Substitutions in a nanobody directed at a Crinkler effector domain

The target is a Crinkler effector protein N-terminal domain-containing protein from Glomeromycetes.

Target sequence: MSTDGTPITLWCLEYGSNSFSVTIGNNNSIFDLKKAIFEEISVPDNVKAKNLRLWNVNVEESQLESNTPDDLMTVENEIKIASQKVGNTFYGVQDNNIRVVVKVPVATGESIIFSQRDIA

Starting nanobody, numbered sequentially like the target: QVQLQESGGGLVQAGGSLRLSCAASGSISSIYNAGWYRQAPGKEREQVAGIDSDGNTAYADSVKGRFTISRDNDTVYLQMNSLKPEDTAVYYCAAEVVLLDRGGRLADYWGQGTQVTVSS

Computed backbone of the complex, before any changes:
């Protein structure tokens, strides 16, 4: 996992599961971020890093009511552009707030469906 | 409260067709992403079809060419043609729903399931 630019630590919450952190450079892409996250989580064999769905959030973990935080995810804050730079996506990363919610598509066959155009 | 309710299941002879519907009710603005899943006795639940907010679709290889997913604002459909005994399962819809009074917030819901039985 190459770091390009200034390293930052992003705290992530896997939807329905546990939080974790990744270190990523501010000049790295969102695709690079997905690859870093992919290494930290367990996914079905046919799920690729590109299939992960990410939301840009900012919340203290102690304030979360559950590990399924539906009220944090909106159509507007889903990170949909894989080539976008991390440094242009996350500002003011200086504490341990959760900055990313990650959903893993459900996949038991050859296709990963429920997921958006990264899969279809 | 939001609910998803499947309908259209039943008993059909091999080679026949069924059309499943999944109606979302409650305080919803729209269905954002949706999919159909199935589970046969003793097997893991598998996704058979998905549709995203742009209308892109994806299918499991086992149903490709035979099943068609479609949607409108509050309903998801699965047209199942050329049915085989192997298609016998409980069929579930699942959707990411945009909540009406939550500023574009997304929440996941599952239906109760509808039985499809294909006889030889």

All structures and outcomes here come from structure prediction, and no binding has been measured.

Step 1 changes asparagine 33 to arginine in CDR1 and asparagine 56 to aspartate in CDR2. Predicted binding is much weaker, with no reliable pose. Asn33 only grazes the target's Arg53 and Phe114, and Asn56 has no lasting contact. A positive charge near Arg53 may be costly, but the two substitutions cannot be separated. The starting design remains the baseline.

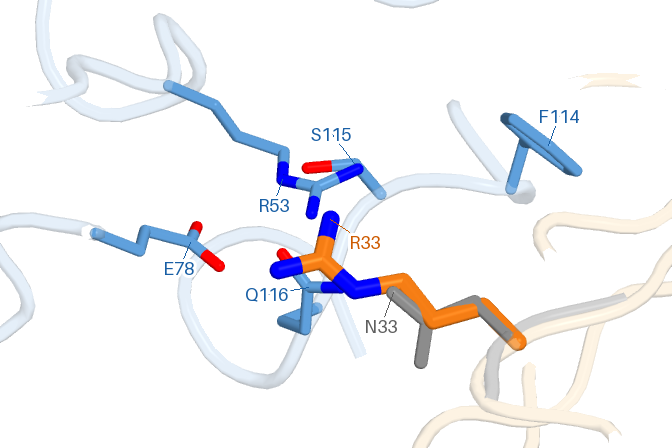
Asparagine 33 to arginine, overlaid on the earlier pose near target Arg53 and Phe114, with the old side chain gray, the new one orange and target residues blue. Dashes in these pictures mark polar contacts in a single prediction; the text goes by what most predictions agree on, which may be fewer bonds.

Step 2 takes glycine 50 to threonine in CDR2 and aspartate 108 to threonine in CDR3. The modelled interaction is about as strong as before. In a shifted pose, Thr50 adds a hydrogen bond to the target's Ser111, while position 108 trades a salt bridge with Lys103 for packing against Phe114 and Asp118. Gains and losses may cancel, and neither substitution is kept.

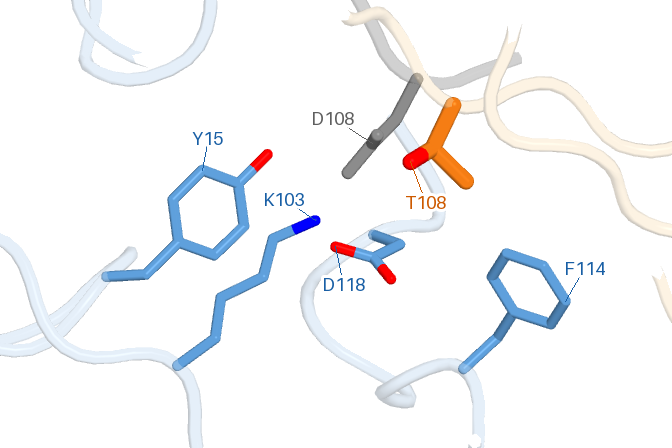
Aspartate 108 to threonine, with target Lys103, Phe114 and Asp118.

In step 3, CDR3 glutamate 96 to proline is strongly disfavored by the calculation, which finds no dependable pose. Glu96 forms salt bridges with the target's Arg53 and Lys103 and lies against Phe114. Proline cannot pair with either charge and also constrains the backbone, so either effect could be responsible. Glu96 stays.

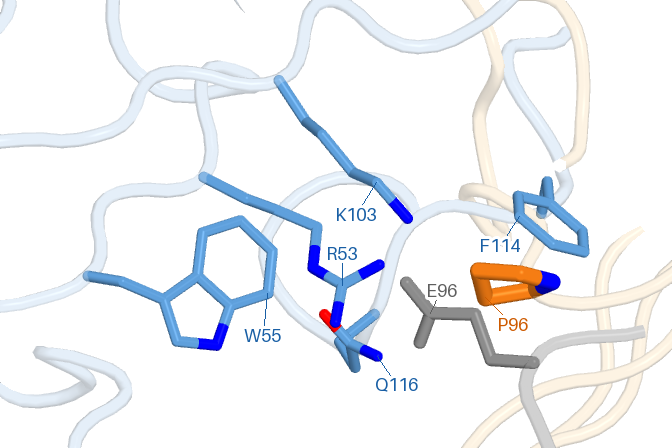
Glutamate 96 to proline, overlaid on the earlier pose beside target Arg53, Lys103 and Phe114.

Step 4 combines alanine 94 to glutamate with leucine 106 to proline, both in CDR3. The variant is expected to be a much weaker binder, cannot be placed with confidence and is dropped. Leu106 packs against the target's Thr74 and Val75 and makes a backbone hydrogen bond with Met73, which proline, lacking an amide hydrogen, could disrupt. Replacing Ala94, which brushes Phe114, may also put a charge in nonpolar surroundings.

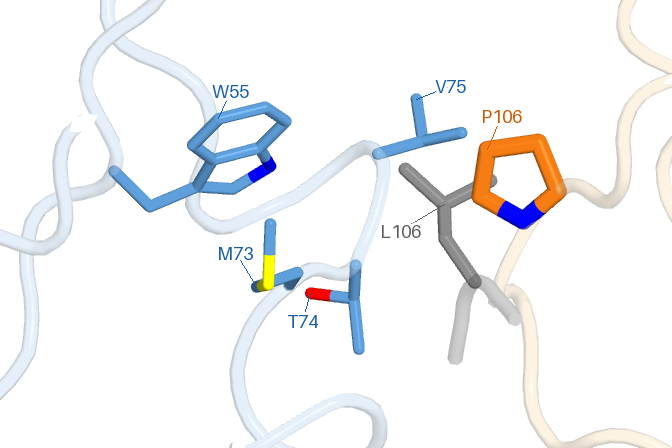
Leucine 106 to proline, with target Trp55, Met73, Thr74 and Val75.

Step 5 changes aspartate 52 to proline and alanine 58 to lysine in CDR2, and leucine 106 to threonine in CDR3. The modelled interaction gets much weaker, and the pose is uncertain. Only Leu106 has steady target contacts in the baseline, so a shorter, more polar side chain there is a plausible cause, though the CDR2 substitutions could distort their loop. All are discarded.

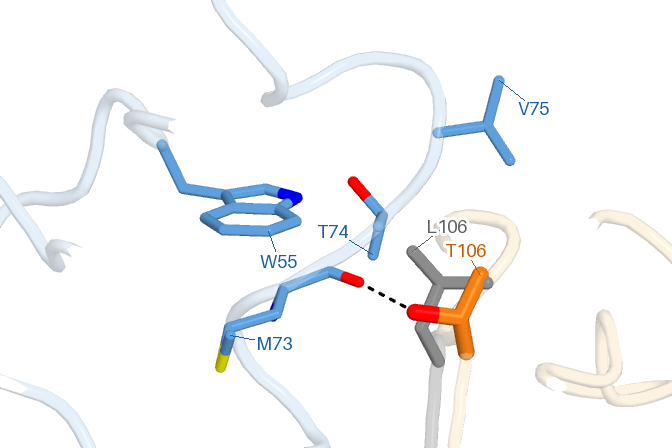
Leucine 106 to threonine, with target Trp55, Met73, Thr74 and Val75.

With CDR3 glutamate 96 to aspartate in step 6, predicted binding is much weaker and no convincing pose emerges. Aspartate keeps the negative charge but is one methylene group shorter. Bridging the target's Arg53 and Lys103 while resting on Phe114 therefore appears to require glutamate's reach as well as its charge. The baseline stands.

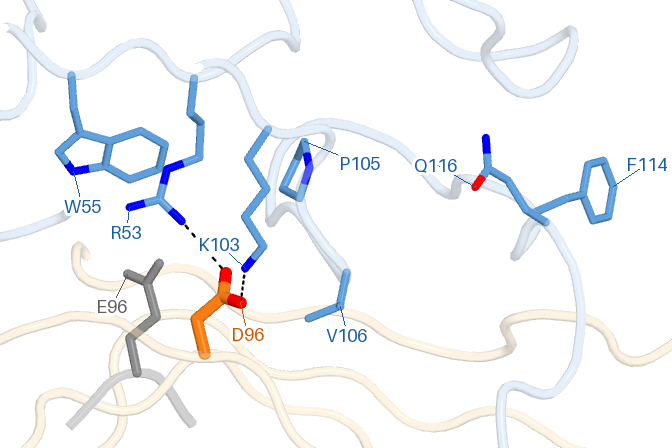
Glutamate 96 to aspartate, with target Arg53, Lys103 and Phe114.

Step 7 pairs tyrosine 32 to leucine in CDR1 with aspartate 54 to glycine in CDR2. The calculation has no clear preference. Leu32 loses the tyrosine's packing on the target's Val75 and its hydrogen bond to Lys80, while position 54 makes no stable contact either way. The binder's Asp108 gains packing against the target's Lys103. Tyr32 seems dispensable in this setting, but the pair is not adopted.

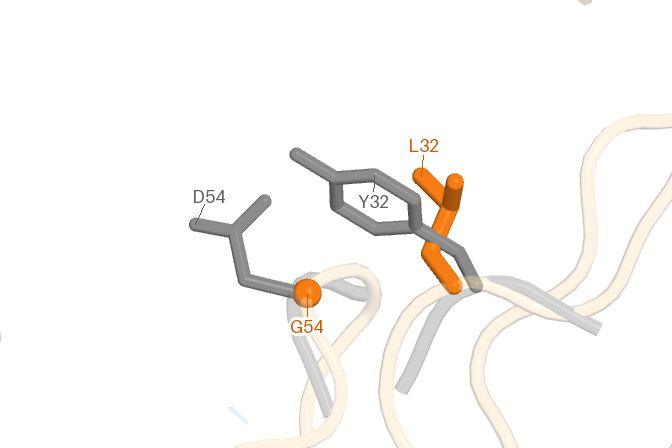
Tyrosine 32 to leucine and aspartate 54 to glycine, with the old binder overlaid on the new pose and no target residue close enough to draw.

Step 8 introduces glycine 50 to arginine in CDR2 and alanine 95 to glycine in CDR3. This design is expected to be a weaker binder, and its placement is unreliable. Gly50 has no persistent contact and Ala95 only skims the target's Phe114, so lost contacts explain little. Arginine's bulk or glycine's flexibility might be responsible, and both are set aside.

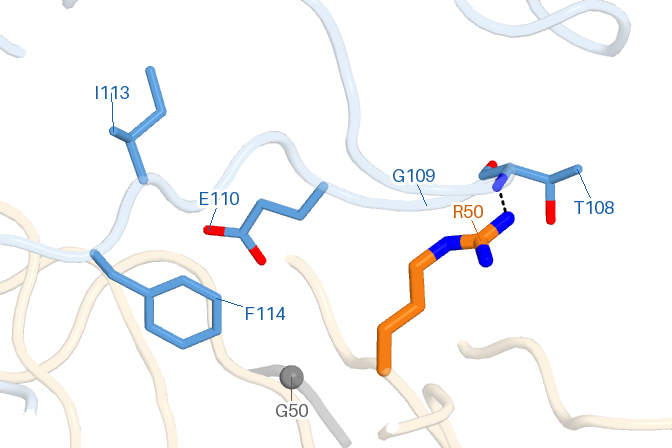
Glycine 50 to arginine, with target Thr108, Glu110, Ile113 and Phe114.

Step 9 makes asparagine 33 to arginine in CDR1, with serine 53 to glutamate and asparagine 56 to aspartate in CDR2. The modelled interaction gets stronger. The pose shifts, and the binder's Glu53 forms a salt bridge with the target's Lys80, where serine had no steady partner, despite lying near the negative Glu78. Arg33 packs against the target's Arg53 despite their like charges, and Asp56 stays unengaged. Only Glu53 distinguishes this variant from step 1, so it makes the difference in this combination, probably through its salt bridge. All three substitutions enter the baseline.

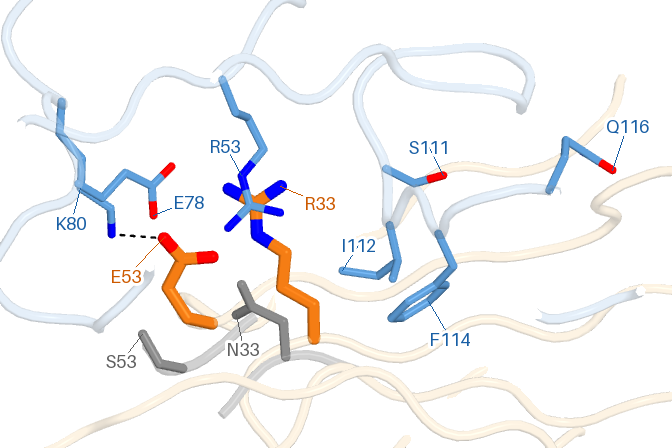
Asparagine 33 to arginine and serine 53 to glutamate, with target Arg53, Glu78, Lys80 and Phe114.

Step 10 brings together glycine 35 to histidine in CDR1, glycine 50 to aspartate in CDR2 and alanine 95 to lysine in CDR3. Predicted binding is far weaker, without a trustworthy pose. Gly35 and Ala95 lightly touch the target's Phe114, and Gly50 has no regular partner. Larger polar groups may suit that aromatic neighborhood poorly, but no single substitution can be blamed, and none is retained.

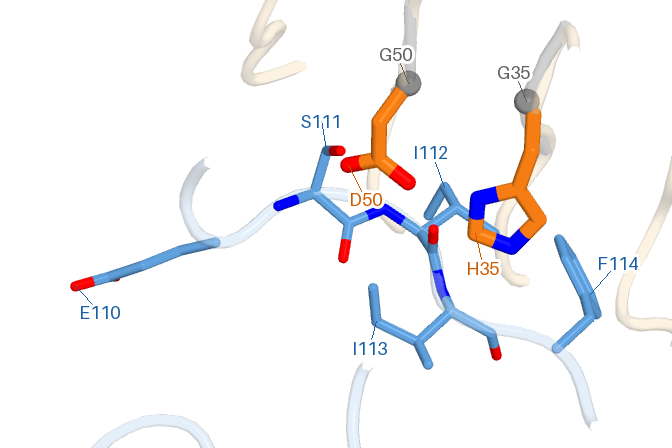
Glycine 50 to aspartate and glycine 35 to histidine, overlaid on the earlier pose near target Ile112, Ile113 and Phe114.

In step 11, CDR3 leucine 100 to proline is favored by the calculation. Neither residue holds a contact with the target, but nearby Val98 now packs on the target's Val75, and Gly103 gains backbone hydrogen bonds with Val75 and Glu76. The binder's Tyr32 loses its hydrogen bond to the target's Lys80. Proline probably acts indirectly, holding the loop in a shape that fits this stretch of target backbone. Pro100 joins the baseline.

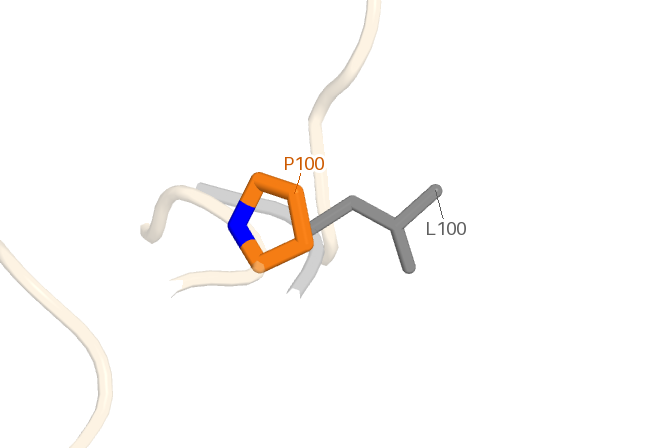
Leucine 100 to proline, with no target residue close enough to draw.

Step 12, arginine 105 to histidine in CDR3, makes the modelled interaction much weaker. Arg105 lies against the target's Asp70 and Asp71, whereas histidine packs on Asp71 and Thr74 and hydrogen bonds to the Asp71 backbone. The pose moves, and among several exchanged contacts the binder's Gly103 loses its backbone bond to the target's Val75. A long, positive side chain likely suits this acidic patch better than a short, mostly neutral ring. Arg105 is kept.

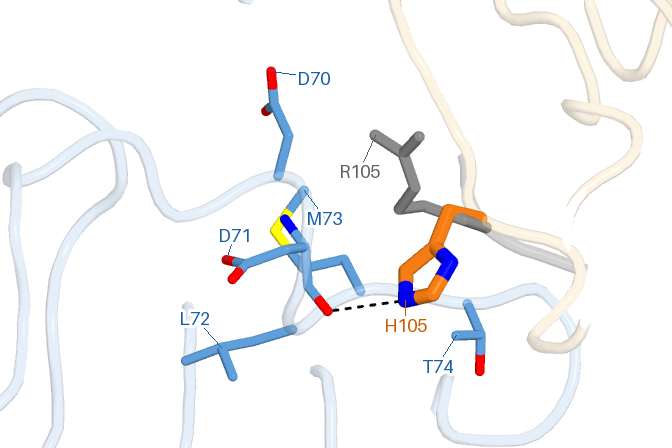
Arginine 105 to histidine, with target Asp70, Asp71 and Thr74.

Step 13 changes glycine 35 to isoleucine in CDR1 and alanine 107 to lysine in CDR3. Predicted binding is stronger. Ile35 packs against the target's Phe114, which glycine hardly reached, and Lys107 just brushes Asp70, where alanine had no lasting contact. Filling space beside the aromatic ring is the likelier explanation, although a positive charge near the acidic patch may help. Both are carried forward.

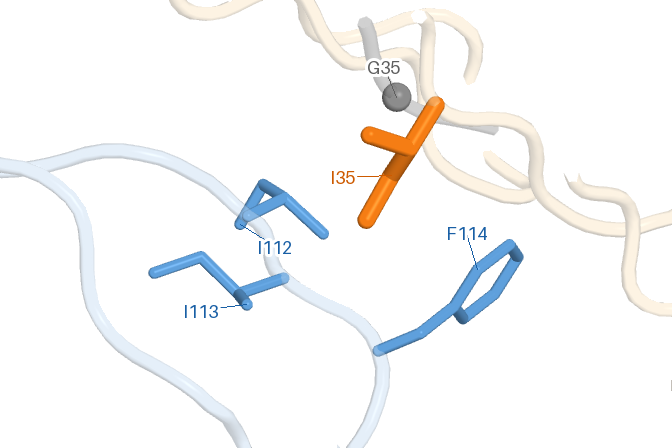
Glycine 35 to isoleucine, with target Ile112, Ile113 and Phe114.

Step 14 combines glutamate 96 to leucine and glycine 103 to arginine in CDR3. The calculation strongly disfavors the pair and settles on no clear pose. Leucine cannot form the salt bridges to the target's Arg53 and Lys103, and arginine may disturb the backbone bonds that Gly103 makes with Val75 and Glu76. Either could suffice, and the baseline is unchanged.

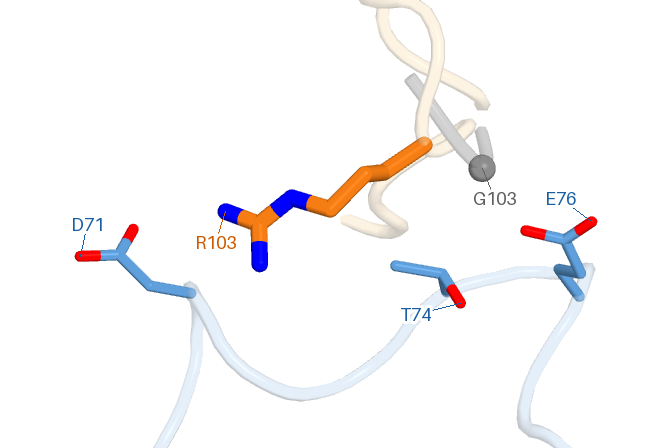
Glycine 103 to arginine, overlaid on the earlier pose near target Asp71, Thr74 and Glu76.

Step 15 takes isoleucine 35 to proline in CDR1, with glycine 103 to aspartate and arginine 105 to isoleucine in CDR3. The result is expected to be a far weaker binder. In a shifted pose, Pro35 loses the target's Phe114, and Asp103 merely grazes Thr74 instead of bonding to Val75 and Glu76. Ile105 still touches Asp71 but lacks the salt bridge that arginine now makes there. These losses cannot be weighed separately, and the variant is discarded.

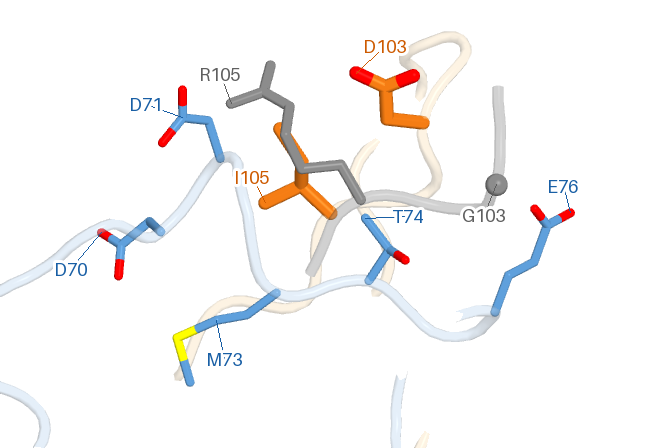
Arginine 105 to isoleucine and glycine 103 to aspartate, with target Asp71, Thr74 and Glu76.

For CDR3 leucine 106 to tryptophan in step 16, predicted binding is much weaker and the pose is in doubt. In the baseline, Leu106 nestles against the target's Trp55, Thr74 and Val75 while its backbone bonds to Met73. Tryptophan is also hydrophobic, but its rigid double ring is probably too large for this space. Leucine remains.

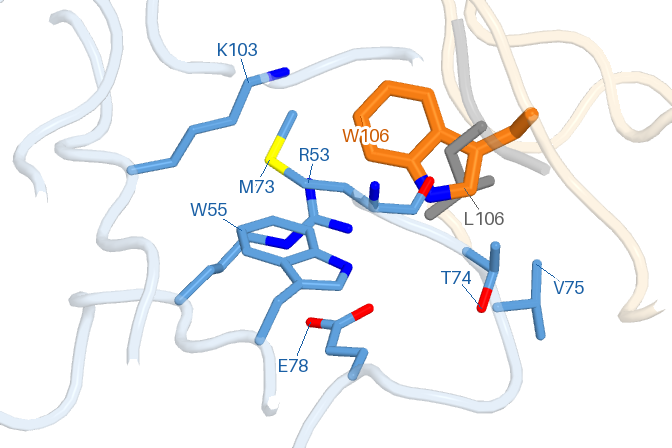
Leucine 106 to tryptophan, with target Trp55, Met73, Thr74 and Val75.

In step 17, CDR3 glycine 104 to isoleucine is heavily disfavored by the calculation, with no secure placement on the target. Gly104 makes a backbone hydrogen bond with the target's Val75. Glycine permits close approach and backbone angles that a branched residue resists, which may be what this loop needs. The substitution is dropped.

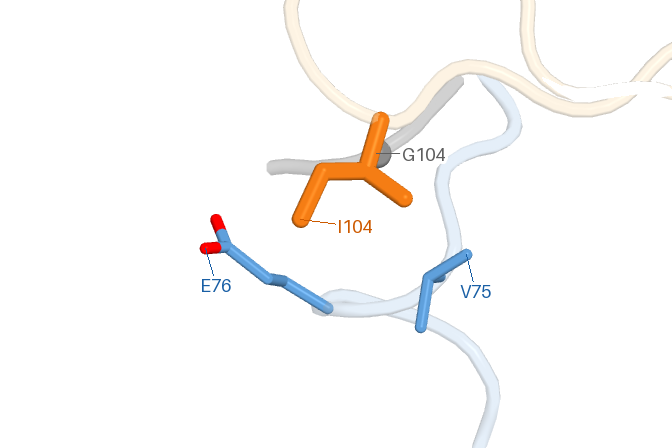
Glycine 104 to isoleucine, with target Val75 and Glu76.

Step 18 pairs tyrosine 32 to glutamate in CDR1 with glycine 104 to asparagine in CDR3. The modelled interaction gets far weaker. Glu32 gives up packing on the target's Val75. Asn104 keeps its backbone bond to Val75 and packs there too, but neighboring Gly103 loses its bonds to Val75 and Glu76. A side chain at 104 may again upset the loop, though Glu32 could contribute. Neither is kept.

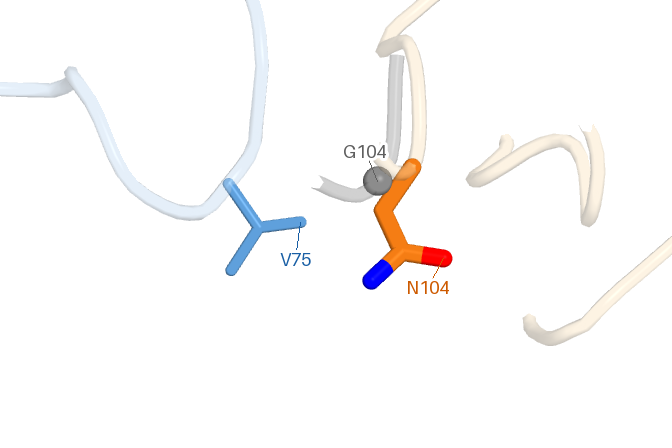
Glycine 104 to asparagine, with target Val75.

Step 19, glycine 50 to glutamate in CDR2, leaves predicted binding essentially unchanged. Glycine only skims the target's Ile112, glutamate finds no steady partner, and the binder's framework Gln47 loses its packing on the target's Thr108. Position 50 evidently accepts this larger side chain without benefit, so Gly50 stays.

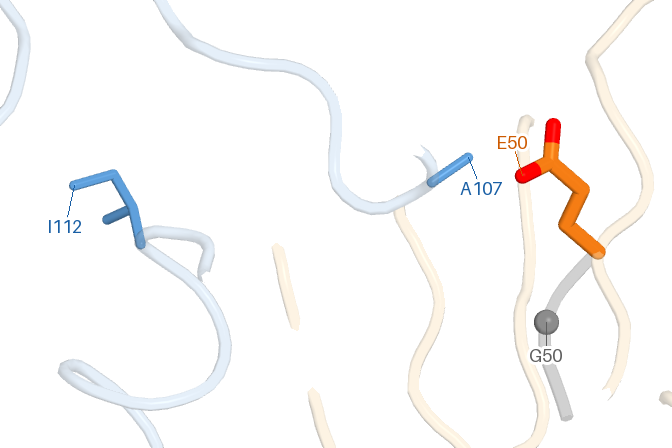
Glycine 50 to glutamate, with target Ala107 and Ile112.

The best design is the baseline reached in step 13, carrying Arg33, Ile35, Glu53, Asp56, Pro100 and Lys107. Its interface is modelled with confidence, and it is expected to be a much stronger binder than the starting nanobody.

Final sequence: QVQLQESGGGLVQAGGSLRLSCAASGSISSIYRAIWYRQAPGKEREQVAGIDEDGDTAYADSVKGRFTISRDNDTVYLQMNSLKPEDTAVYYCAAEVVLPDRGGRLKDYWGQGTQVTVSS

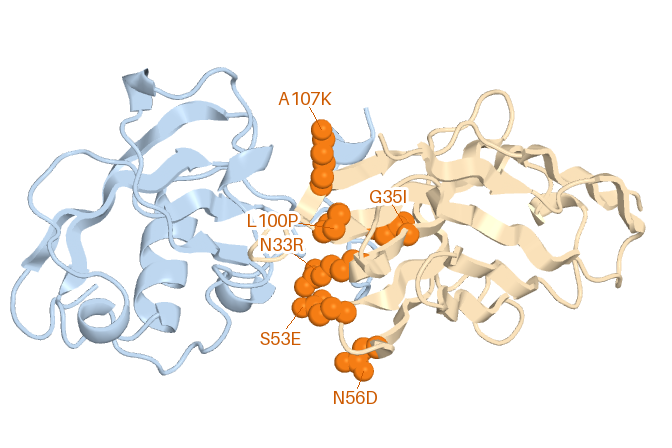
The final complex, with the target pale blue, the binder pale orange and side chains that differ from the start as orange spheres.

Against this target, the predictions favor an interface carried mainly by CDR3. Position 96 needs glutamate's charge and length to reach the target's Arg53 and Lys103, and position 106 suits a medium-sized hydrophobic side chain, leucine, against Trp55, Thr74 and Val75. Glycines at 103 and 104 pair with the target's backbone around Val75, apparently helped by proline at 100, while arginine at 105 complements Asp71.

Outside CDR3, the predictions favor glutamate at binder position 53, facing the target's Lys80, and, with less certainty, isoleucine at 35 against Phe114. Binder positions 32, 50 and 108 tolerate some substitutions without gain. The changes to avoid are shortening or neutralizing Glu96, enlarging Leu106, removing the charge of Arg105 and adding side chains to the glycine pair.